# Mutating a nanobody against cytidine deaminase

The target is a protein annotated as cytidine deaminase from Parenemella sanctibonifatiensis, possibly just one domain of it. The site lies mostly near its N-terminus, where helices and loops present leucines, serines and a few charged side chains.

Target sequence: MDLPPLVSKALSAALSSGYIETTRSETGRFLAVLAAACTAPIAEIGTGSGVGAAWLRHGATDAVTVLTVEADDALAEVASAVFADDRIEVMHGDWEDVRPRGPFGLLAMDAAIAAQLPQPELIESLVPGGMLAIDDFGQFDGRHGLRSGLLENPGCVAAEVRIAEDCLIVLATRLP

Starting nanobody, 112 residues: EVQLVESGGGLVQAGGSLRLSCVASGISLDDHFLAWYRQPPGNERDWVATIYGDDTEYADSVKGRFTVSRDNAKNTLYLQMNSLEPEDTATYYCWDYDYQIWGQGTLVTVSS

This is the structural model for those sequences.
């Protein structure tokens, strides 16, 4: 099964720069499916290798903005160069810099990042029916509190989704 | 169970050659994004080579000396290493992006 060209481009750049922690194929394909349903902007918090952003752009229609934000100067600079012509906006900053760009159809981040952010604020930044996708959930030590916070939030519905044997995502949808 | 198993490492004199193999079980490597890494003694893992489809890419330190290839019928990734230097001494690992799994590694020692 061929990788989308943008994904293979991002992955090649990440590997030659020494980055191993990338969005795995199962997670990326799942995010692309979610992105394809979006009509509002998509944002990724924590660009890292850029592979996640590439999957989101692959899934999203041309009319939908894809943003990714990275706090590390060097990583943000590399990602900006890699995606210069690929309709992915790379921001050097953090969640507070991305939040005004909402409301979003999809927010994507890993569990470690999600745990450091105010979960009600993440849900409130979505359009009604928009989604928060938190990957790498099965590996995160603090996942109990993160899961409970989302499951108990009356502003959304949430579920754990097992994409593959060791690939767990939390998906939450904002209620009207 | 998904596994990658490297083999073909050993002791070789400088200027010599080795071919490493990485055999996959529980998955097909066809159309996967695959890479070789190496870890010199006491150091971090370094990227060596990538193969995806017909495209290959190499670290500057091995370009022209190493060749990555794949045999889909044998579900095996190869690394042909020629003109070996003592600096190539490392444990060599294969890696599959699609499953984000590593093999156990195979040790290559290049003596002067």
């Amino acid at each position: 099964m061929d990788l989308p060209p943008l994904v293979s481009k991002a992955l090649s750049a990440a590997l030659s720069s020494g980055y191993i922690e990338t969005t795995r194929s199962e997670t990326g394909r799942f995010l692309a499916v979610l992105a394809a349903a979006c009509t509002a902007p998509i944002a990724e918090i924590g660009t890292g290798s850029g592979v996640g952003a590439a999957w989101l752009r692959h899934g999203a229609t041309d009319a939908v903005t894809v943003l990714t934000v990275e706090a590390d100067d060097a990583l943000a600079e590399v990602a900006s160069a890699v995606f210069a012509d690929d309709r992915i906006e790379v921001m050097h900053g953090d969640w507070e810099d991305v939040r005004p760009r909402g409301p979003f159809g999809l927010l994507a981040m890993d569990a470690a990042i999600a745990a450091q952010l105010p979960q009600p604020e993440l849900i409130e930044s979505l359009v009604p029916g928009g989604m928060l996708a938190i990957d790498d959930f099965g590996q995160f030590d603090g996942r109990h509190g993160l899961r409970s916070g989302l499951l108990e939030n009356p502003g959304c519905v949430a579920a754990e989704v097992r994409i593959a044997e060791d690939c767990l995502i939390v998906l939450a949808t904002r209620l009207p | 169970e998904v596994q990658l198993v490297e083999s073909g490492g050993g002791l070789v004199q400088a200027g010599g050659s080795l071919r490493l193999s990485c055999v996959a079980s529980g998955i097909s490597l066809d159309d996967h994004f695959l890479a070789w890494y190496r870890q010199p003694p006491g150091n971090e893992r370094d990227w060596v080579a990538t193969i995806y489809g017909d495209d290959t890419e190499y670290a500057d330190s091995v370009k022209g000396r190493f060749t990555v290839s794949r045999d889909n019928a044998k579900n095996t990734l190869y690394l042909q290493m020629n003109s070996l230097e003592p600096e190539d001494t490392a444990t060599y690992y294969c890696w599959d992006y699609d499953y984000q799994i590593w093999g156990q590694g195979t040790l290559v020692t290049v003596s002067s």

All structures and binding changes here come from computation, not from lab measurements. Numbering is sequential along each chain and follows no antibody scheme.

Initially, the binder's Phe33, Trp47 and Trp95 gather around target Leu15, its Tyr37 and Trp102 cover target Ile20, and CDR3 reaches target Arg24 and Ser25. Each candidate is made from the parent, the best design so far. Mutated residues always belong to the binder, and their partners to the target.

1. Thr50Phe replaces a CDR2 threonine that only grazes target Leu15. With it applied, predicted binding is about the same, and the starting design remains the parent. Phe50 rests on target Ser12 and Leu15, but binder Phe33 loses Ser12, so one contact may simply replace another.

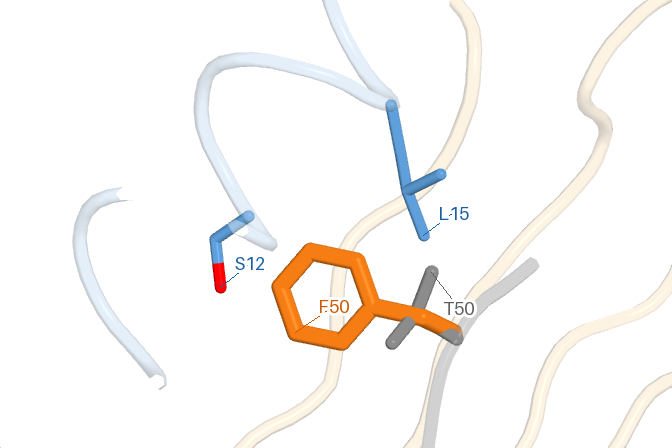
Thr50Phe beside target Ser12 and Leu15, with the old side chain gray, the new one orange and target residues blue. Each close-up shows one of several predicted models, with close polar atoms joined by dashes; the text goes by what most predictions agree on, which may be fewer bonds.

2. Asp98Glu and Gln100Asp change CDR3, where Asp98 brushes target Leu3, Ser25 and Glu26, and Gln100 lies against Arg24. As far as predicted binding goes, the pair is beneficial, and this becomes the parent. Glu98 forms a salt bridge with target Arg29, and Asp100 forms one with Arg24. Charge pairing probably helps, though this candidate cannot separate the two mutations.

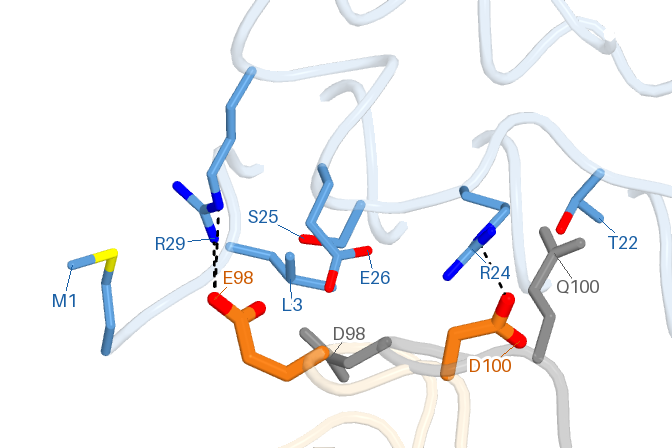
Asp98Glu and Gln100Asp with target Arg24, Ser25, Glu26 and Arg29.

3. Thr50Phe, Tyr52Lys and Glu57Asp all fall in CDR2. Thr50 grazes target Leu15, Tyr52 touches Ser8 and hydrogen-bonds to the Leu3 backbone, and Glu57 skims Ser12 and Ser16. As a result of the three, much predicted affinity is gained, and all are carried forward. Phe50 covers target Ser12 and Leu15, Asp57 hydrogen-bonds to Ser16, and Lys52 just reaches Ser8. Elsewhere, binder Trp95 gains target Leu11, and CDR3 adds backbone hydrogen bonds to Ser25 and Arg29. The whole binder may sit better, but no single mutation can take the credit.

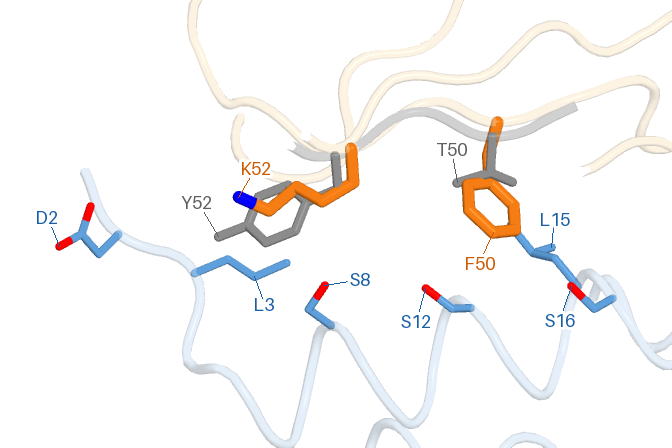
Tyr52Lys and Thr50Phe with target Leu3, Ser8, Ser12 and Leu15.

4. Asp57Ala, Glu98Pro and Tyr99Phe come together. Asp57 bonds to target Ser16, Glu98 now touches Leu3 and makes backbone hydrogen bonds to Ser25 and Arg29, and Tyr99 brushes Ser25. What the set does to modelled binding is weaken it greatly, so the parent stays. The binder can no longer be placed reliably. Alanine has no hydrogen-bonding side chain and proline no backbone NH, and either could contribute.

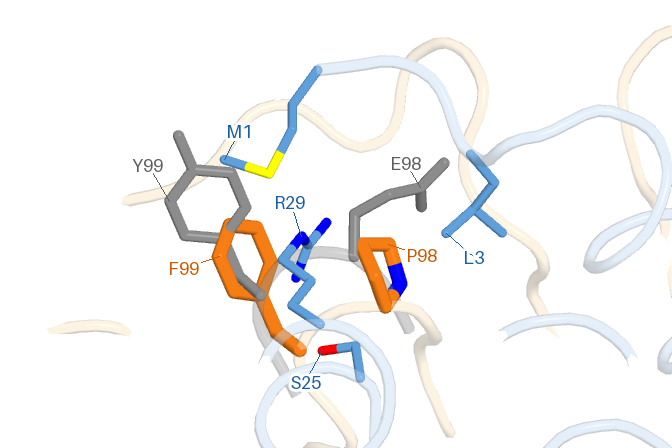
Glu98Pro and Tyr99Phe with target Leu3, Ser25 and Arg29.

5. Ser28Asp and Phe33Leu alter CDR1. Ser28 has no lasting contact, while Phe33 sits against target Leu3, Leu11, Ser12 and Leu15. With both applied, binding is predicted to be sharply reduced, and neither is kept. Leu33 holds only Leu11, and CDR3 loses contacts too. Leucine probably cannot span the patch as the ring does, although Asp28 may share the blame.

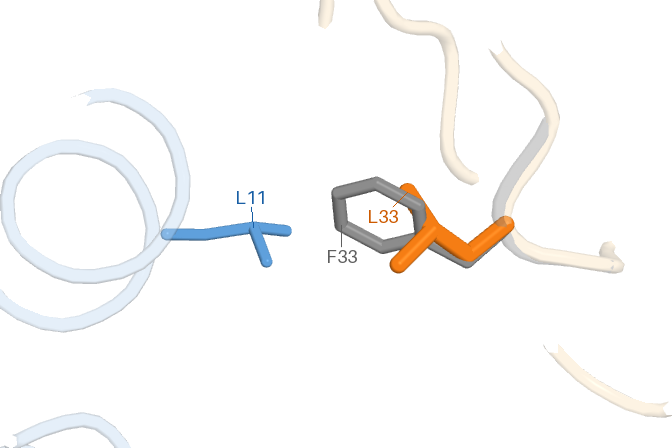
Phe33Leu beside target Leu11, with the parent overlaid on the new pose.

6. Tyr97Leu replaces a CDR3 residue nestled among target Leu3, Leu11, Arg24 and Ser25. The tyrosine hydrogen-bonds to Trp55 and the Thr23 backbone, and also makes a backbone bond to Ser25. For computed binding, the mutation is highly detrimental, and it is dropped. No dependable pose emerges, suggesting that hydrophobicity alone cannot replace the ring and its hydroxyl.

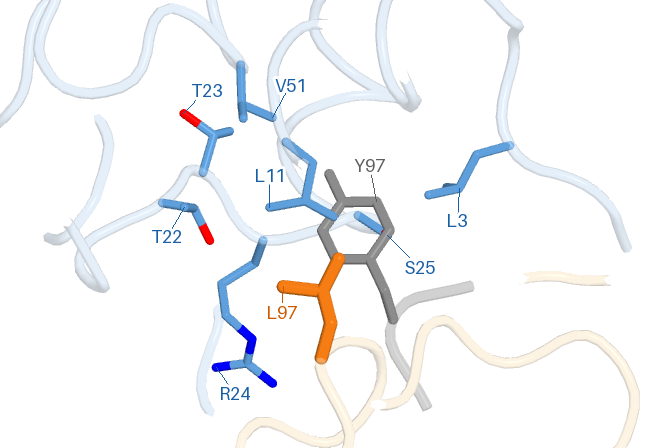
Tyr97Leu among target Leu3, Leu11, Thr23, Arg24 and Ser25.

7. Tyr97Ser puts a small polar residue in place of the same tyrosine, between target Leu3, Leu11 and Thr23. As a result, much of the predicted affinity is lost, and the parent stands. The binder's placement is uncertain. Serine has a hydroxyl, but is presumably too short to fill the space or reach the same partners.

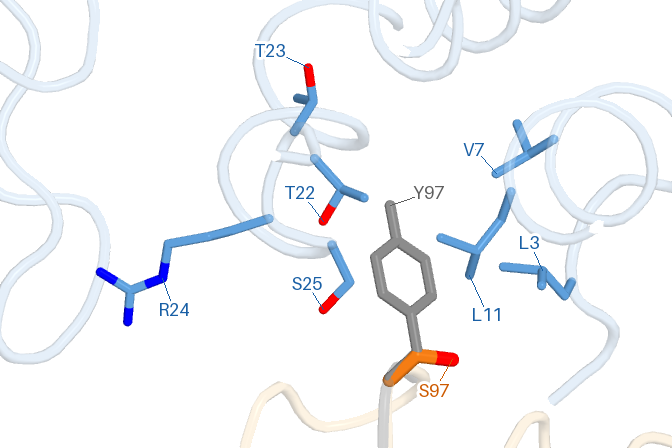
Tyr97Ser overlaid on the parent's pose, with target Leu3, Val7, Leu11 and Thr23.

8. Asp31Tyr, Phe33Pro and Asp57Asn span CDR1 and CDR2. Asp31 lies near the like-charged target Asp2, Phe33 covers the leucine patch, and Asp57 bonds to Ser16. Their expected effect is to weaken binding severely, and they are discarded. No trustworthy complex is obtained. Losing the Phe33 ring is a plausible cause, but it is not tested alone.

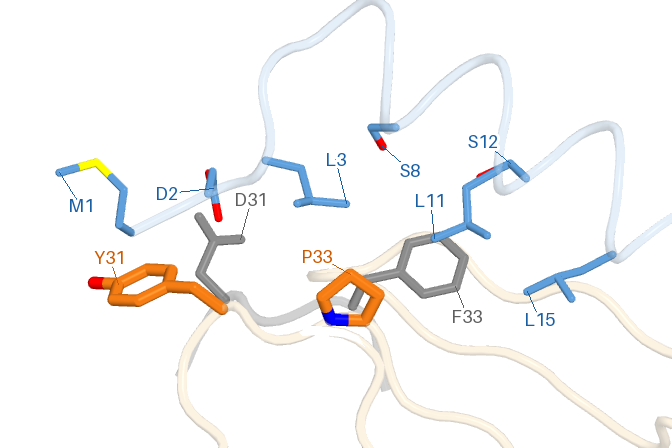
Phe33Pro and Asp31Tyr with target Asp2, Leu3, Leu11 and Leu15.

9. Phe33Trp and Tyr97Glu change two rings that both touch target Leu3 and Leu11. With these applied, modelled binding is greatly reduced, and the parent is unchanged. The model finds no convincing arrangement. Tryptophan may be too bulky, and glutamate would bring a charge into largely nonpolar surroundings.

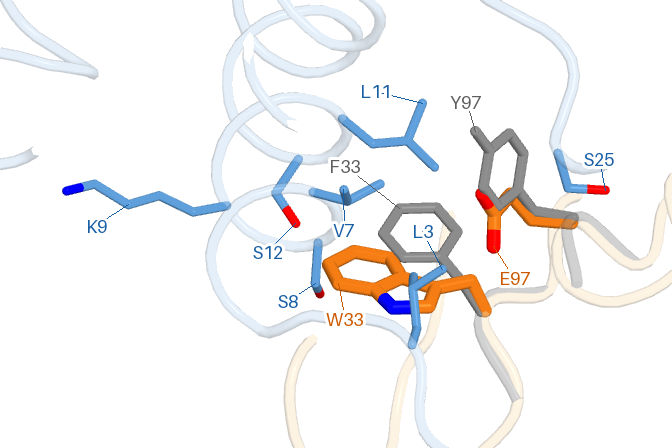
Tyr97Glu and Phe33Trp overlaid on the parent's pose, with target Leu3, Leu11, Ser12 and Ser25.

10. Asp100Glu lengthens the acid that pairs with target Arg24. As far as predicted binding goes, it is strongly detrimental, so Asp100 stays. Glu100 keeps the salt bridge and adds hydrogen bonds to target Ser25, but it approaches the negative Glu26, and binder Glu98 loses its backbone bond to Arg29. Repulsion and a shifted loop may outweigh the added bonds.

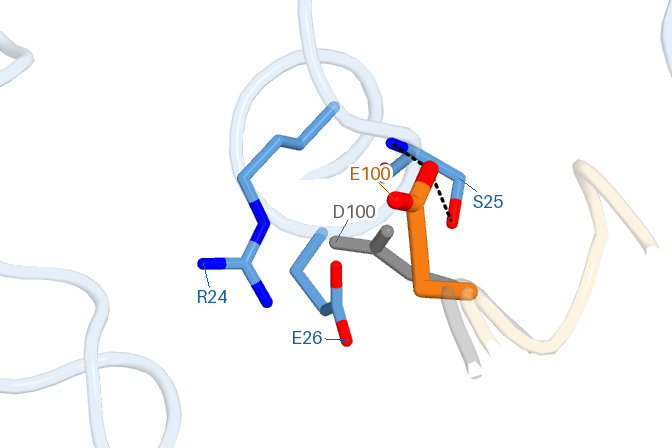
Asp100Glu with target Arg24, Ser25 and Glu26.

11. Ser28Gln, Phe33Ser and Tyr97Phe affect a serine with no stable partner, the ring on the leucine patch, and the tyrosine bonded to target Thr23 and Trp55. As a result, computed affinity falls steeply, and none is retained. The binding mode is unresolved. Removing the ring at 33 or the hydroxyl at 97 could each explain this.

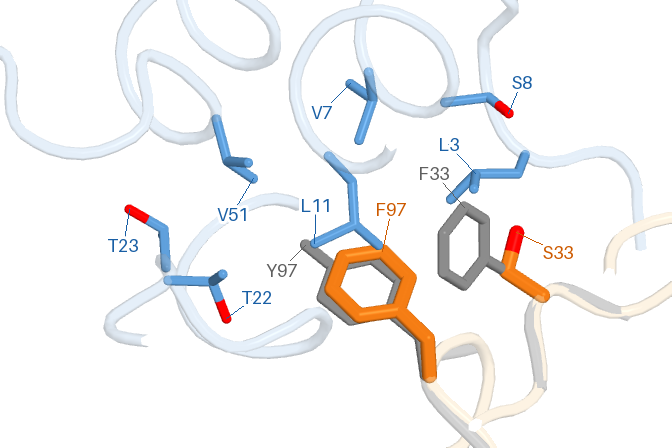
Tyr97Phe and Phe33Ser overlaid on the parent's pose, with target Leu3, Leu11 and Thr23.

12. Asp31Arg, Lys52Ser and Asp57Thr replace residues that respectively sit near target Asp2, graze Ser8 and bond to Ser16. What they do to predicted binding is weaken it greatly, and the parent stays. Arg31 forms a salt bridge with Asp2 and Ser52 bonds to Ser8, but Thr57 hardly reaches Ser16. CDR3 gains polar contacts through Glu98 while losing some leucine packing and a backbone bond to target Ser25. The new polar pairs apparently do not repay those losses.

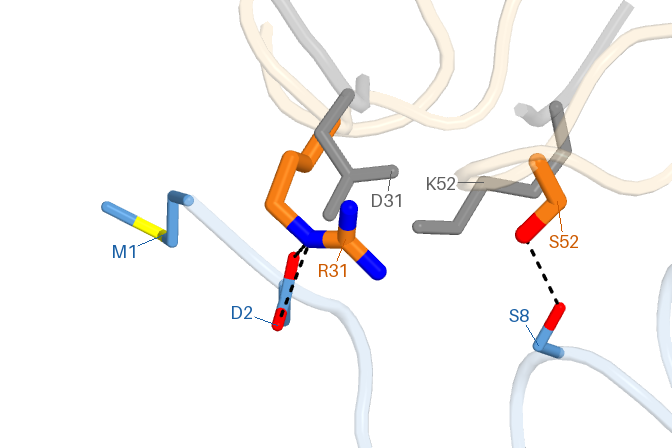
Asp31Arg and Lys52Ser with target Met1, Asp2 and Ser8.

13. Lys52Gln, Glu98Asp and Asp100Tyr are combined. Lys52 skims target Ser8, Glu98 contacts Leu3, Ser25 and Arg29, and Asp100 pairs with Arg24. With all three applied, expected binding is much reduced, and the set is dropped. Gln52 bonds to Ser8, but Asp98 lacks the Arg29 bond, Tyr100 merely leans on Arg24, and binder Trp95 loses Leu11. The missing salt bridge is a reasonable suspect.

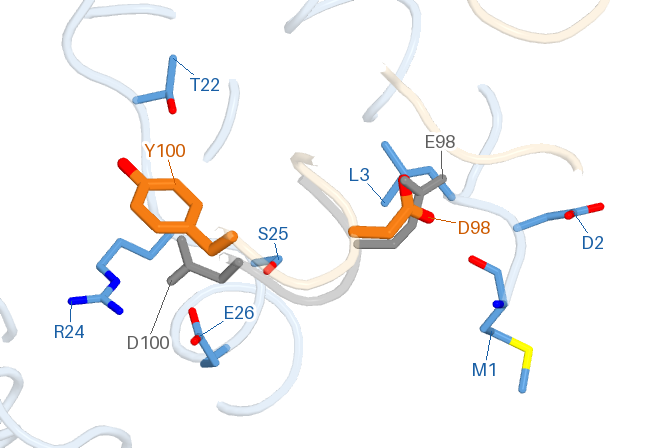
Glu98Asp and Asp100Tyr with target Leu3, Arg24, Ser25 and Glu26.

14. Phe33His and Tyr97Trp substitute other aromatics for the rings on target Leu3 and Leu11. For modelled binding, the pair is very detrimental, and it is not kept. The binder has no well-defined position. Aromatic character alone seems insufficient, with size and polarity probably mattering at one or both sites.

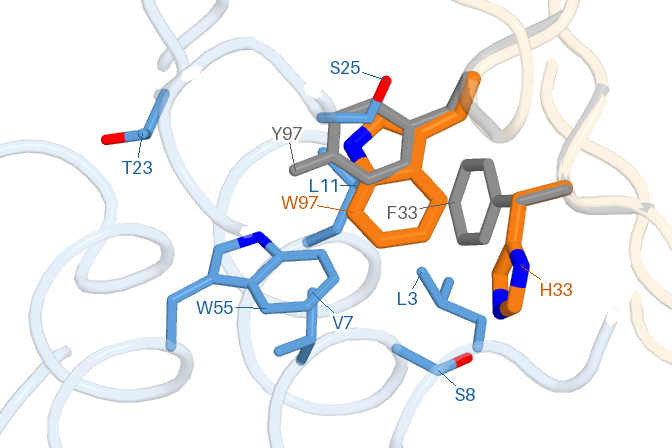
Tyr97Trp and Phe33His overlaid on the parent's pose, with target Leu3, Leu11, Thr23 and Trp55.

15. Asp100Gln restores the starting residue in place of the acid paired with target Arg24. As a result, a great deal of predicted affinity is lost, and Asp100 remains. Gln100 still touches Arg24 but makes no salt bridge, and other CDR3 contacts with Leu11, Arg24 and Arg29 disappear. This single mutation suggests that the charge helps hold the loop in place.

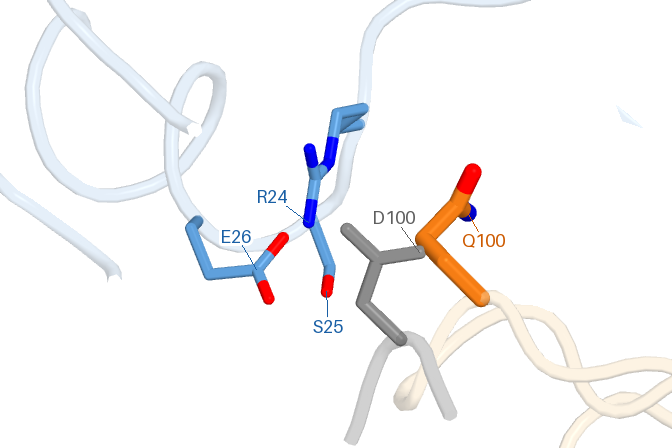
Asp100Gln with target Arg24, Ser25 and Glu26.

16. Glu98Asp shortens the residue that touches target Leu3 and makes backbone bonds to Ser25 and Arg29. What it does to predicted binding is strengthen it, and this becomes the parent. Asp98 keeps the same contacts while binder Phe33 loses Leu3, so the contacts do not explain the gain. In hindsight, Gln100Asp probably drives the improvement in candidate 2, although the background differs.

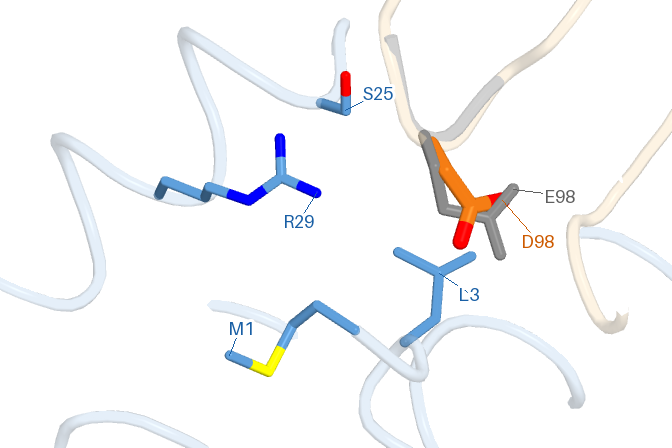
Glu98Asp with target Met1, Leu3, Ser25 and Arg29.

The best design overall is candidate 16, which has a confidently modelled interface and is predicted to bind far better than the start. It carries Thr50Phe, Tyr52Lys, Glu57Asp and Gln100Asp, with position 98 back at its original aspartate.

Final sequence: EVQLVESGGGLVQAGGSLRLSCVASGISLDDHFLAWYRQPPGNERDWVAFIKGDDTDYADSVKGRFTVSRDNAKNTLYLQMNSLEPEDTATYYCWDYDYDIWGQGTLVTVSS

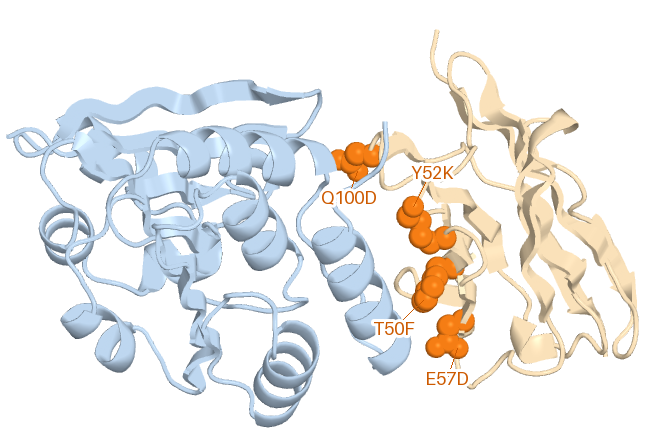
The final complex, with the target pale blue, the binder pale orange and side chains that differ from the start as orange spheres.

Against this target, the predictions favor Phe33 on the patch around target Leu11 and Leu15, and Tyr97 both packing against leucines and bonding to target Thr23 and Trp55. Every candidate that changes either fares far worse, though only Tyr97 is mutated alone. They also favor short acids in CDR3: aspartate at 100 pairs with target Arg24, and aspartate outperforms glutamate at 98. In CDR2, Phe50, Lys52 and Asp57 are favored as a group along the helix from target Ser8 to Ser16.

The predictions argue against replacing either central ring, and against lengthening or neutralizing Asp100. They also caution against counting on extra hydrogen bonds or salt bridges that come at the cost of existing packing and backbone contacts.